# Side-chain preferences of a nanobody directed at ClpS

ClpS is a bacterial adapter protein that delivers substrates to an ATP-dependent Clp protease. The site studied combined a helical surface with adjoining loops.

Target sequence: MRKRSPFPNILPPRADAGGPATAPGVIETISEETKTNLAPPWHVIVRNDPINLMTYVTMVFQKVFGYTRQKAERHMMEVHKRGQSIVWTGGREPAEHYVRVLQQYHLLALMEQAEP

Starting nanobody: QVQLQESGGGLVQAGGSLRLSCAASRSISSFVLINWYRQPPGMQRELVATIFSSGATRYADSVKGRFTISRDRARNTVYLQMNSLKPEDTGVYYCNAIQMNEEGWTLSDYWGQGTQVTVSS

A model of the two together, with the target as the first chain:
């Protein structure tokens, strides 16, 4: 049982080297231990925060996920117009990583498990 | 290229005050936000305070009510006023700025070299 700090201890990626690695967490080298009851994936969700400029949010999505500008803009517009967006979906550990990184960029990020 | 230079660190007794400065080599209006981080001895670097281009501010719970982040655009400087200092506030304090580069459509992070703050009991 662990509470997350409102300010993550992890520093932002260094500038000028390009963004963070674009690959989400990789769980695919498994021996296909595909139990028929694999848990549902985790959604990484960004909620609207008026403190952040729309252009800034778009650039954060590009840097963190390696999205095209067009895809990052679609997610940003969902955040703006609908109050939130599911910006990434996948395994638990990569989702935790993405939430932490997004919070370091001052976005209101959280995760929740998809419904079966 | 942007350079950030912290100053104002030093030794201070518990209960005392200190003001840190972060001078930027270009206009601070070009940054979307500026952070202060600190690294306590033997621990991970942690976020302390943020000032956004809008002027809005945010603080870590551990420093709320004691620390104030501010800026002086004419001097291209961001300040961290630290009051009611505790030994737990000891560490190296870093300023960090994030700039949107619309020409290249990228974010750039800039870091200062840090300034030592030591709070004795």

Residues were numbered sequentially along each chain, without an antibody numbering scheme. Initially, the binder's CDR1 and CDR2 loops gathered around target I51 and H106, while CDR3 lay across the helix bearing Y56 and M59. All structures and effects were computed, with each effect resting on a model's assessment of the interface rather than on measurement. Each step mutated the best binder so far, called the parent.

## 1. Position 35

Mutating N to T at position 35, in CDR1, left the modelled interaction essentially unchanged. Threonine preserved the hydrogen bond to target H106 and added close contact with it, in a shifted pose. Either small polar residue apparently sufficed, and the parent was retained.

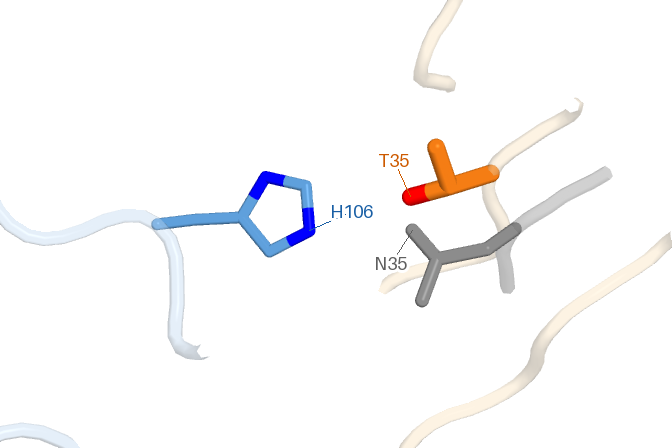
N to T at position 35 beside target H106, with the old side chain gray, the new one orange and target residues blue. Each close-up shows one of several predicted models, with close polar atoms joined by dashes; the description keeps to bonds found in a majority of the models.

## 2. Positions 56 and 58

A to L at position 56 and R to Y at position 58, both in CDR2, were computed to be unfavorable. Leucine still met target I51, but tyrosine exchanged arginine's I51 contact and salt bridge to target D49 for contact with H106. The pose moved, and binder D109 gained a hydrogen bond to target Y105. Losing positive charge near D49 may have contributed to the decline.

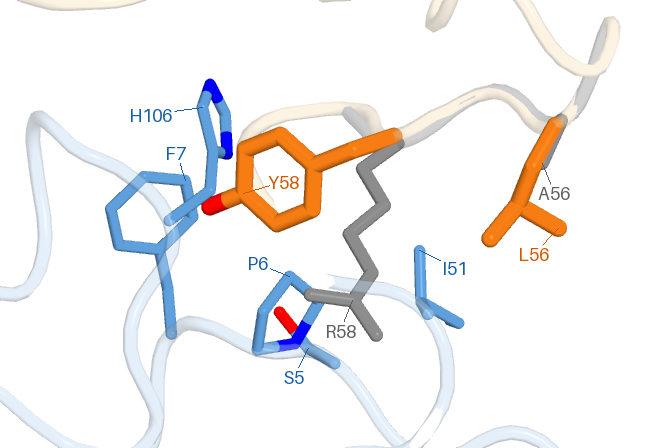
R to Y at position 58 and A to L at position 56 near target I51 and H106, with the old binder overlaid on the new pose.

## 3. Positions 58, 98 and 105

With R to V at position 58, I to L at position 98 and W to V at position 105, the modelled interaction became far weaker. No reliable complex emerged. In the parent's CDR3, I98 met target Y105, while W105 spanned target T55, T58, M59, Q62 and R69. Valine probably could not cover that surface, although its effect was not isolated.

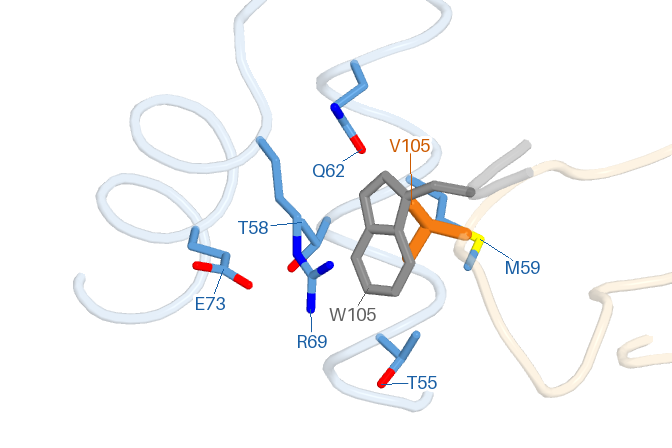
W to V at position 105, overlaid on the parent's pose near target M59, Q62 and R69.

## 4. Position 107

L to R at position 107, in CDR3, was computed to be highly unfavorable. The variant's placement was uncertain. Leucine had nestled among target Y56, M59, V60, K63 and Y105, its backbone hydrogen-bonded to K63. This largely nonpolar hollow, bordered by lysine, probably suited a long, positive side chain poorly.

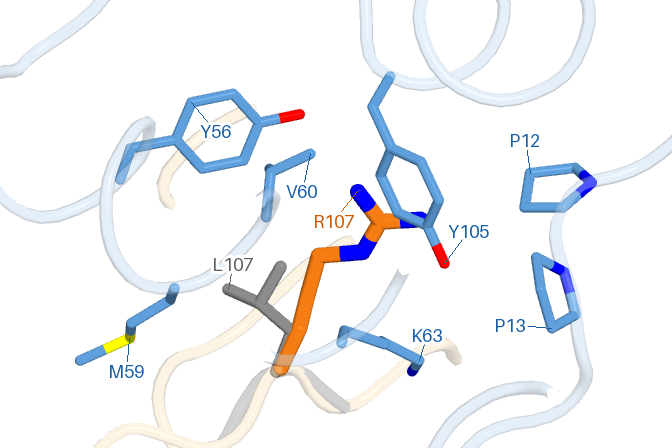
L to R at position 107, overlaid on the parent's pose near target Y56, M59, V60 and K63.

## 5. Positions 50 and 105

The variant carrying T to N at position 50 and W to Y at position 105 greatly underperformed in silico. It could not be docked with confidence. Binder T50, in CDR2, had fitted against target H106 and hydrogen-bonded to it, while W105 had hydrogen-bonded to target Q62. Both replacements could form such bonds, but with different geometry; either might have been responsible.

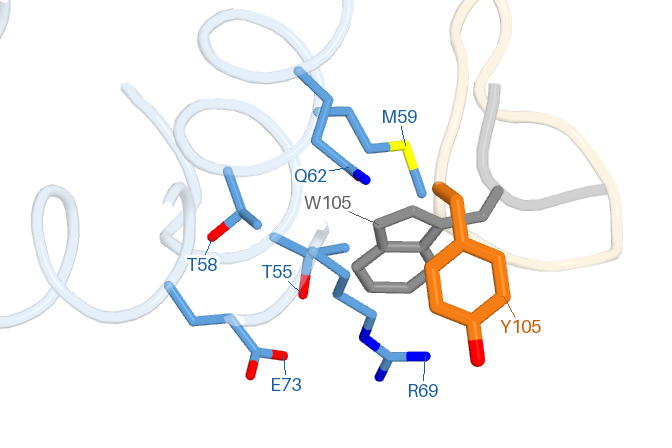
W to Y at position 105, overlaid on the parent's pose near target M59 and Q62.

## 6. Positions 58, 98 and 109

R to T at position 58, I to V at position 98 and D to N at position 109 gave what was expected to be a much weaker binder. No dependable pose was found. Binder D109 had only grazed target K63 and Y105, so losing the charge near target D49 or shortening the side chain against Y105 seemed likelier causes.

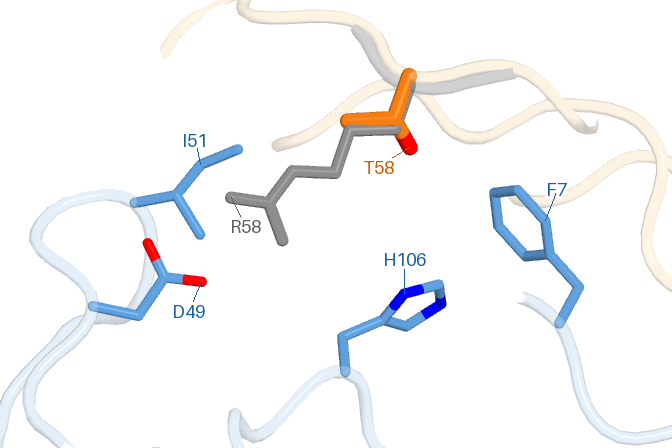
R to T at position 58, overlaid on the parent's pose near target D49 and I51.

## 7. Positions 58 and 107

The modelled interaction weakened sharply with R to S at position 58 and L to F at position 107. The binding mode was left unresolved. Serine could not supply the salt bridge to target D49, and a rigid ring may have crowded the hollow around target V60. The starting design remained the parent.

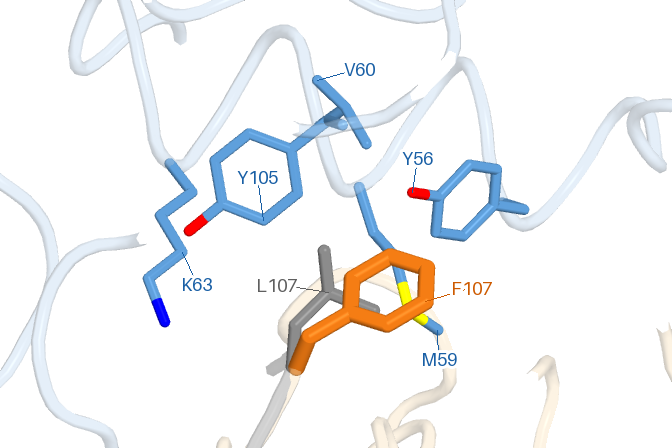
L to F at position 107, overlaid on the parent's pose near target Y56, M59 and V60.

## 8. Positions 53 and 109

S to I at position 53 and D to M at position 109 were together computed to be favorable. Position 53, in CDR2, still only brushed target L53, whereas methionine in CDR3 settled against target Q104 and Y105. Binder E102 gained contact with target T55, and binder F52 lost contact with H106. Methionine's nonpolar reach plausibly helped, though it was not tested alone. Both mutations were carried forward.

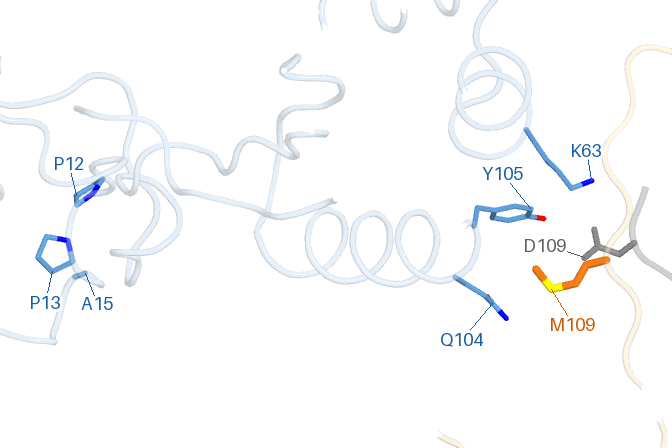
D to M at position 109 beside target Q104 and Y105.

## 9. Positions 56, 58 and 101

A to I at position 56, R to K at position 58 and N to M at position 101 performed on a par with the parent in silico. Isoleucine maintained contact with target I51, position 101 remained marginal to M59, and binder F52 regained H106. Lysine only skirted target D49 and I51, suggesting that the salt bridge itself was dispensable. The parent was kept.

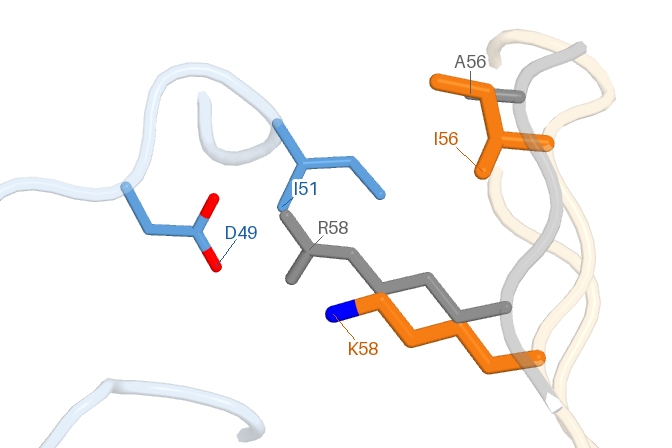
R to K at position 58 and A to I at position 56 beside target D49 and I51.

## 10. Position 106

T to S at position 106, in CDR3, was computed to be neutral and was not adopted. Both residues made only glancing contact with target M59, so the lost methyl group probably mattered little. The pose shifted, returning binder F52 to target H106.

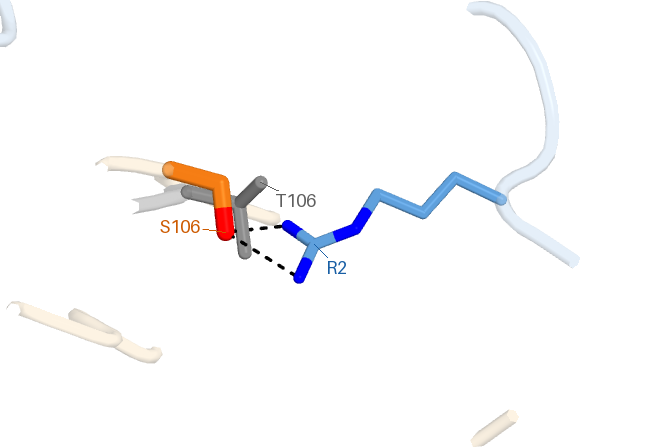
T to S at position 106 with target R2, the old binder overlaid on the new pose.

## 11. Position 52

F to L at position 52, in CDR2, was expected to yield a weaker binder. Both side chains rested against target I51, so the contacts alone did not explain the decline. A broad aromatic face may have covered this patch better.

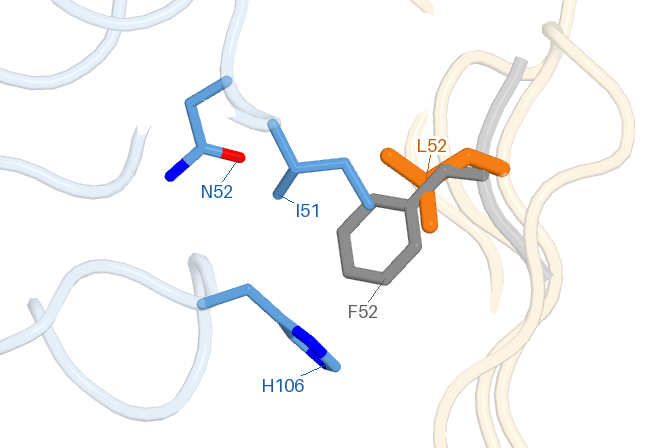
F to L at position 52 near target I51, N52 and H106.

## 12. Positions 52, 57 and 105

Combining F to W at position 52, T to I at position 57 and W to F at position 105 strengthened the modelled interaction. The larger ring at 52 retained target I51, reached H106 and hydrogen-bonded to N52, while position 57 formed no persistent contact. Binder F105 lay against target T58, M59, Q62 and R69, without tryptophan's hydrogen bond to Q62. Binder positions 100, 102 and 105 all lost contact with target T55. Wider coverage at 52 was a plausible but unisolated cause of the gain, and this variant became the parent.

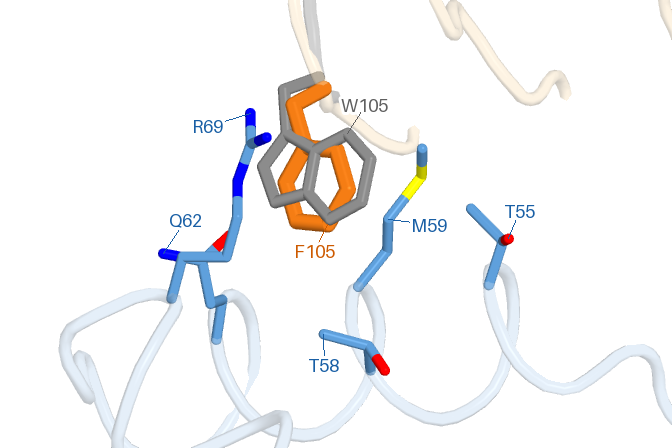
W to F at position 105 near target T58, M59, Q62 and R69, with the old binder overlaid on the new pose.

## 13. Position 58

R to K at position 58, this time alone, made no appreciable difference in silico. The salt bridge to target D49 and contact with I51 faded, and binder L47 lost contact with target H106. A nearby positive charge may have been enough. Arginine was retained.

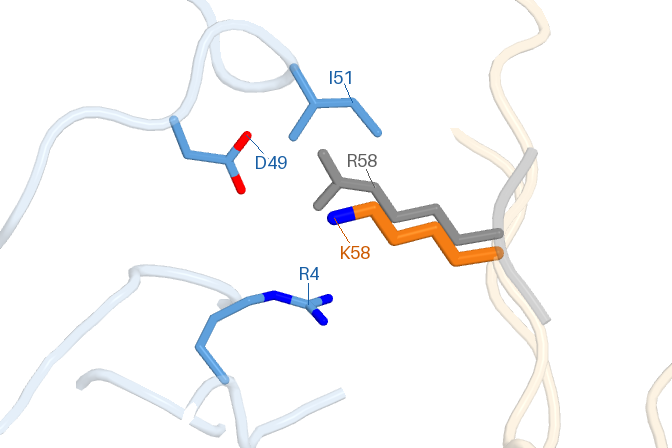
R to K at position 58 near target D49 and I51.

## 14. Position 33

The variant with L to W at position 33, in CDR1, outperformed the parent in silico. Leucine had engaged target H106; tryptophan also reached Y105 and hydrogen-bonded to Y56. Bridging these ring-bearing residues apparently outweighed the loss of binder W52's hydrogen bond to target N52 as the pose shifted. The mutation was carried forward.

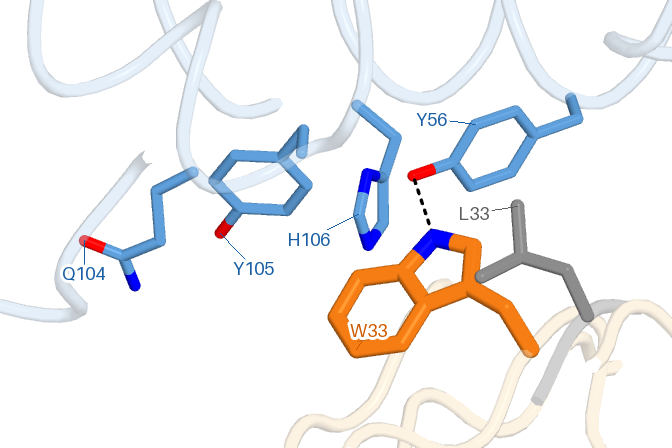
L to W at position 33 among target Y56, Y105 and H106.

## 15. Positions 52, 98 and 107

W to V at position 52, I to V at position 98 and L to I at position 107 were computed to be strongly unfavorable. No trustworthy arrangement resulted. The valines offered less surface toward target I51 and H106, and toward Y56 and Y105, respectively. Isoleucine's branching may also have fitted poorly beside target M59 and V60, but these effects were inseparable.

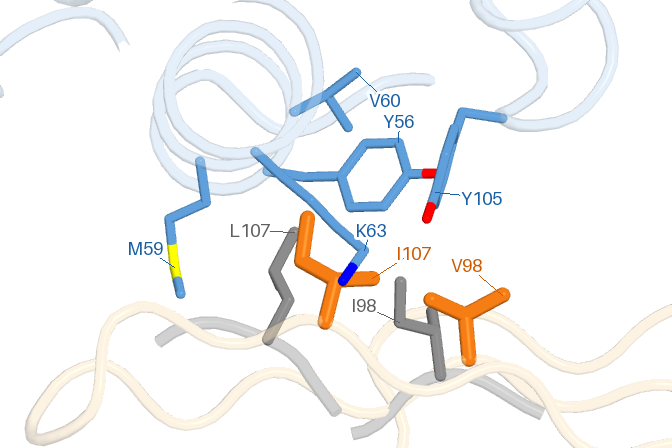
L to I at position 107 and I to V at position 98 near target Y56, M59, V60 and Y105.

## 16. Position 33

W to D at position 33 made the modelled interaction much weaker. The variant had no well-defined placement. Aspartate probably could not span target Y56, Y105 and H106, and would have brought a charge to a surface previously covered by nonpolar residues.

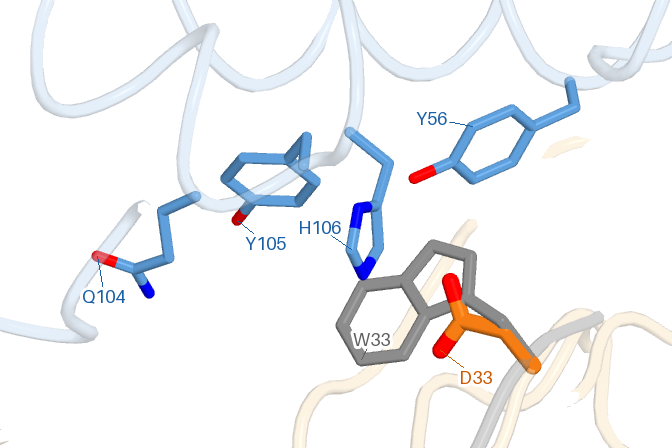
W to D at position 33, overlaid on the parent's pose near target Y56, Y105 and H106.

## 17. Positions 50, 107 and 109

After T to L at position 50, L to T at position 107 and M to L at position 109, the binder was expected to be far weaker. Its orientation could not be established. The mutations removed the hydroxyl facing target H106, put a smaller polar residue where leucine had met V60, and shortened the reach toward Y105. Any of these could have contributed.

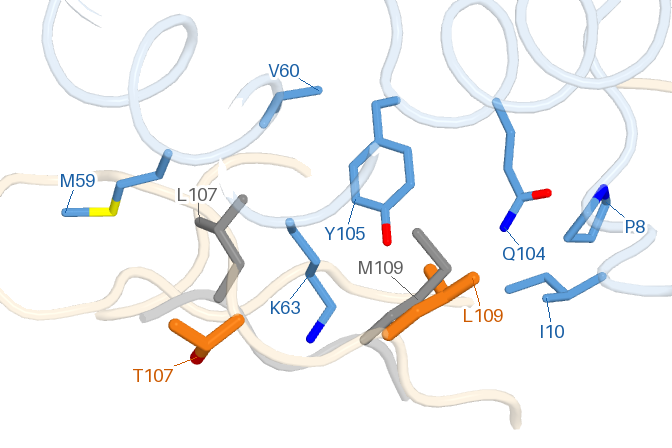
L to T at position 107 and M to L at position 109, overlaid on the parent's pose near target M59, V60 and Y105.

## The resulting design

The best design came from step 14 and carried W33, W52, I53, I57, F105 and M109 as its mutations. It far outperformed the starting nanobody in silico, with a confidently predicted interface.

Final sequence: QVQLQESGGGLVQAGGSLRLSCAASRSISSFVWINWYRQPPGMQRELVATIWISGAIRYADSVKGRFTISRDRARNTVYLQMNSLKPEDTGVYYCNAIQMNEEGFTLSMYWGQGTQVTVSS

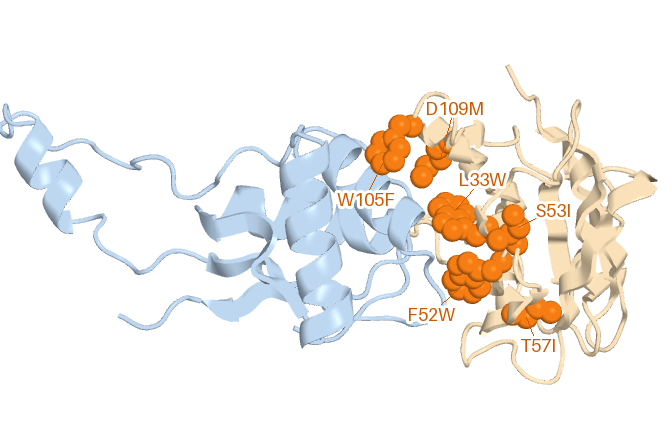
The final complex, with the target pale blue, the binder pale orange and the side chains that differ from the start as orange spheres.

## What the predictions favor

The predictions favored broad aromatic and nonpolar coverage of this site. Binder W33, the only isolated gain, linked target Y56, Y105 and H106, while W52 covered target I51 and H106. Small polar residues, N or T at binder position 35 and T at 50, supplied hydrogen bonds to H106. At binder position 58, either arginine or lysine suited the neighborhood of target D49.

Along the helical surface, the favored design placed L107 against target Y56, M59 and V60, and F105 across T58, M59, Q62 and R69. Binder V32, I98, M100 and M109 completed the nonpolar cover over target Y56, M59 and Y105.

The predictions argued most directly against aspartate at binder position 33, arginine at 107 and leucine at 52. Every variant that replaced L107 or T50, or removed the positive charge at 58, also fared worse, although most carried other mutations that could have shared the blame.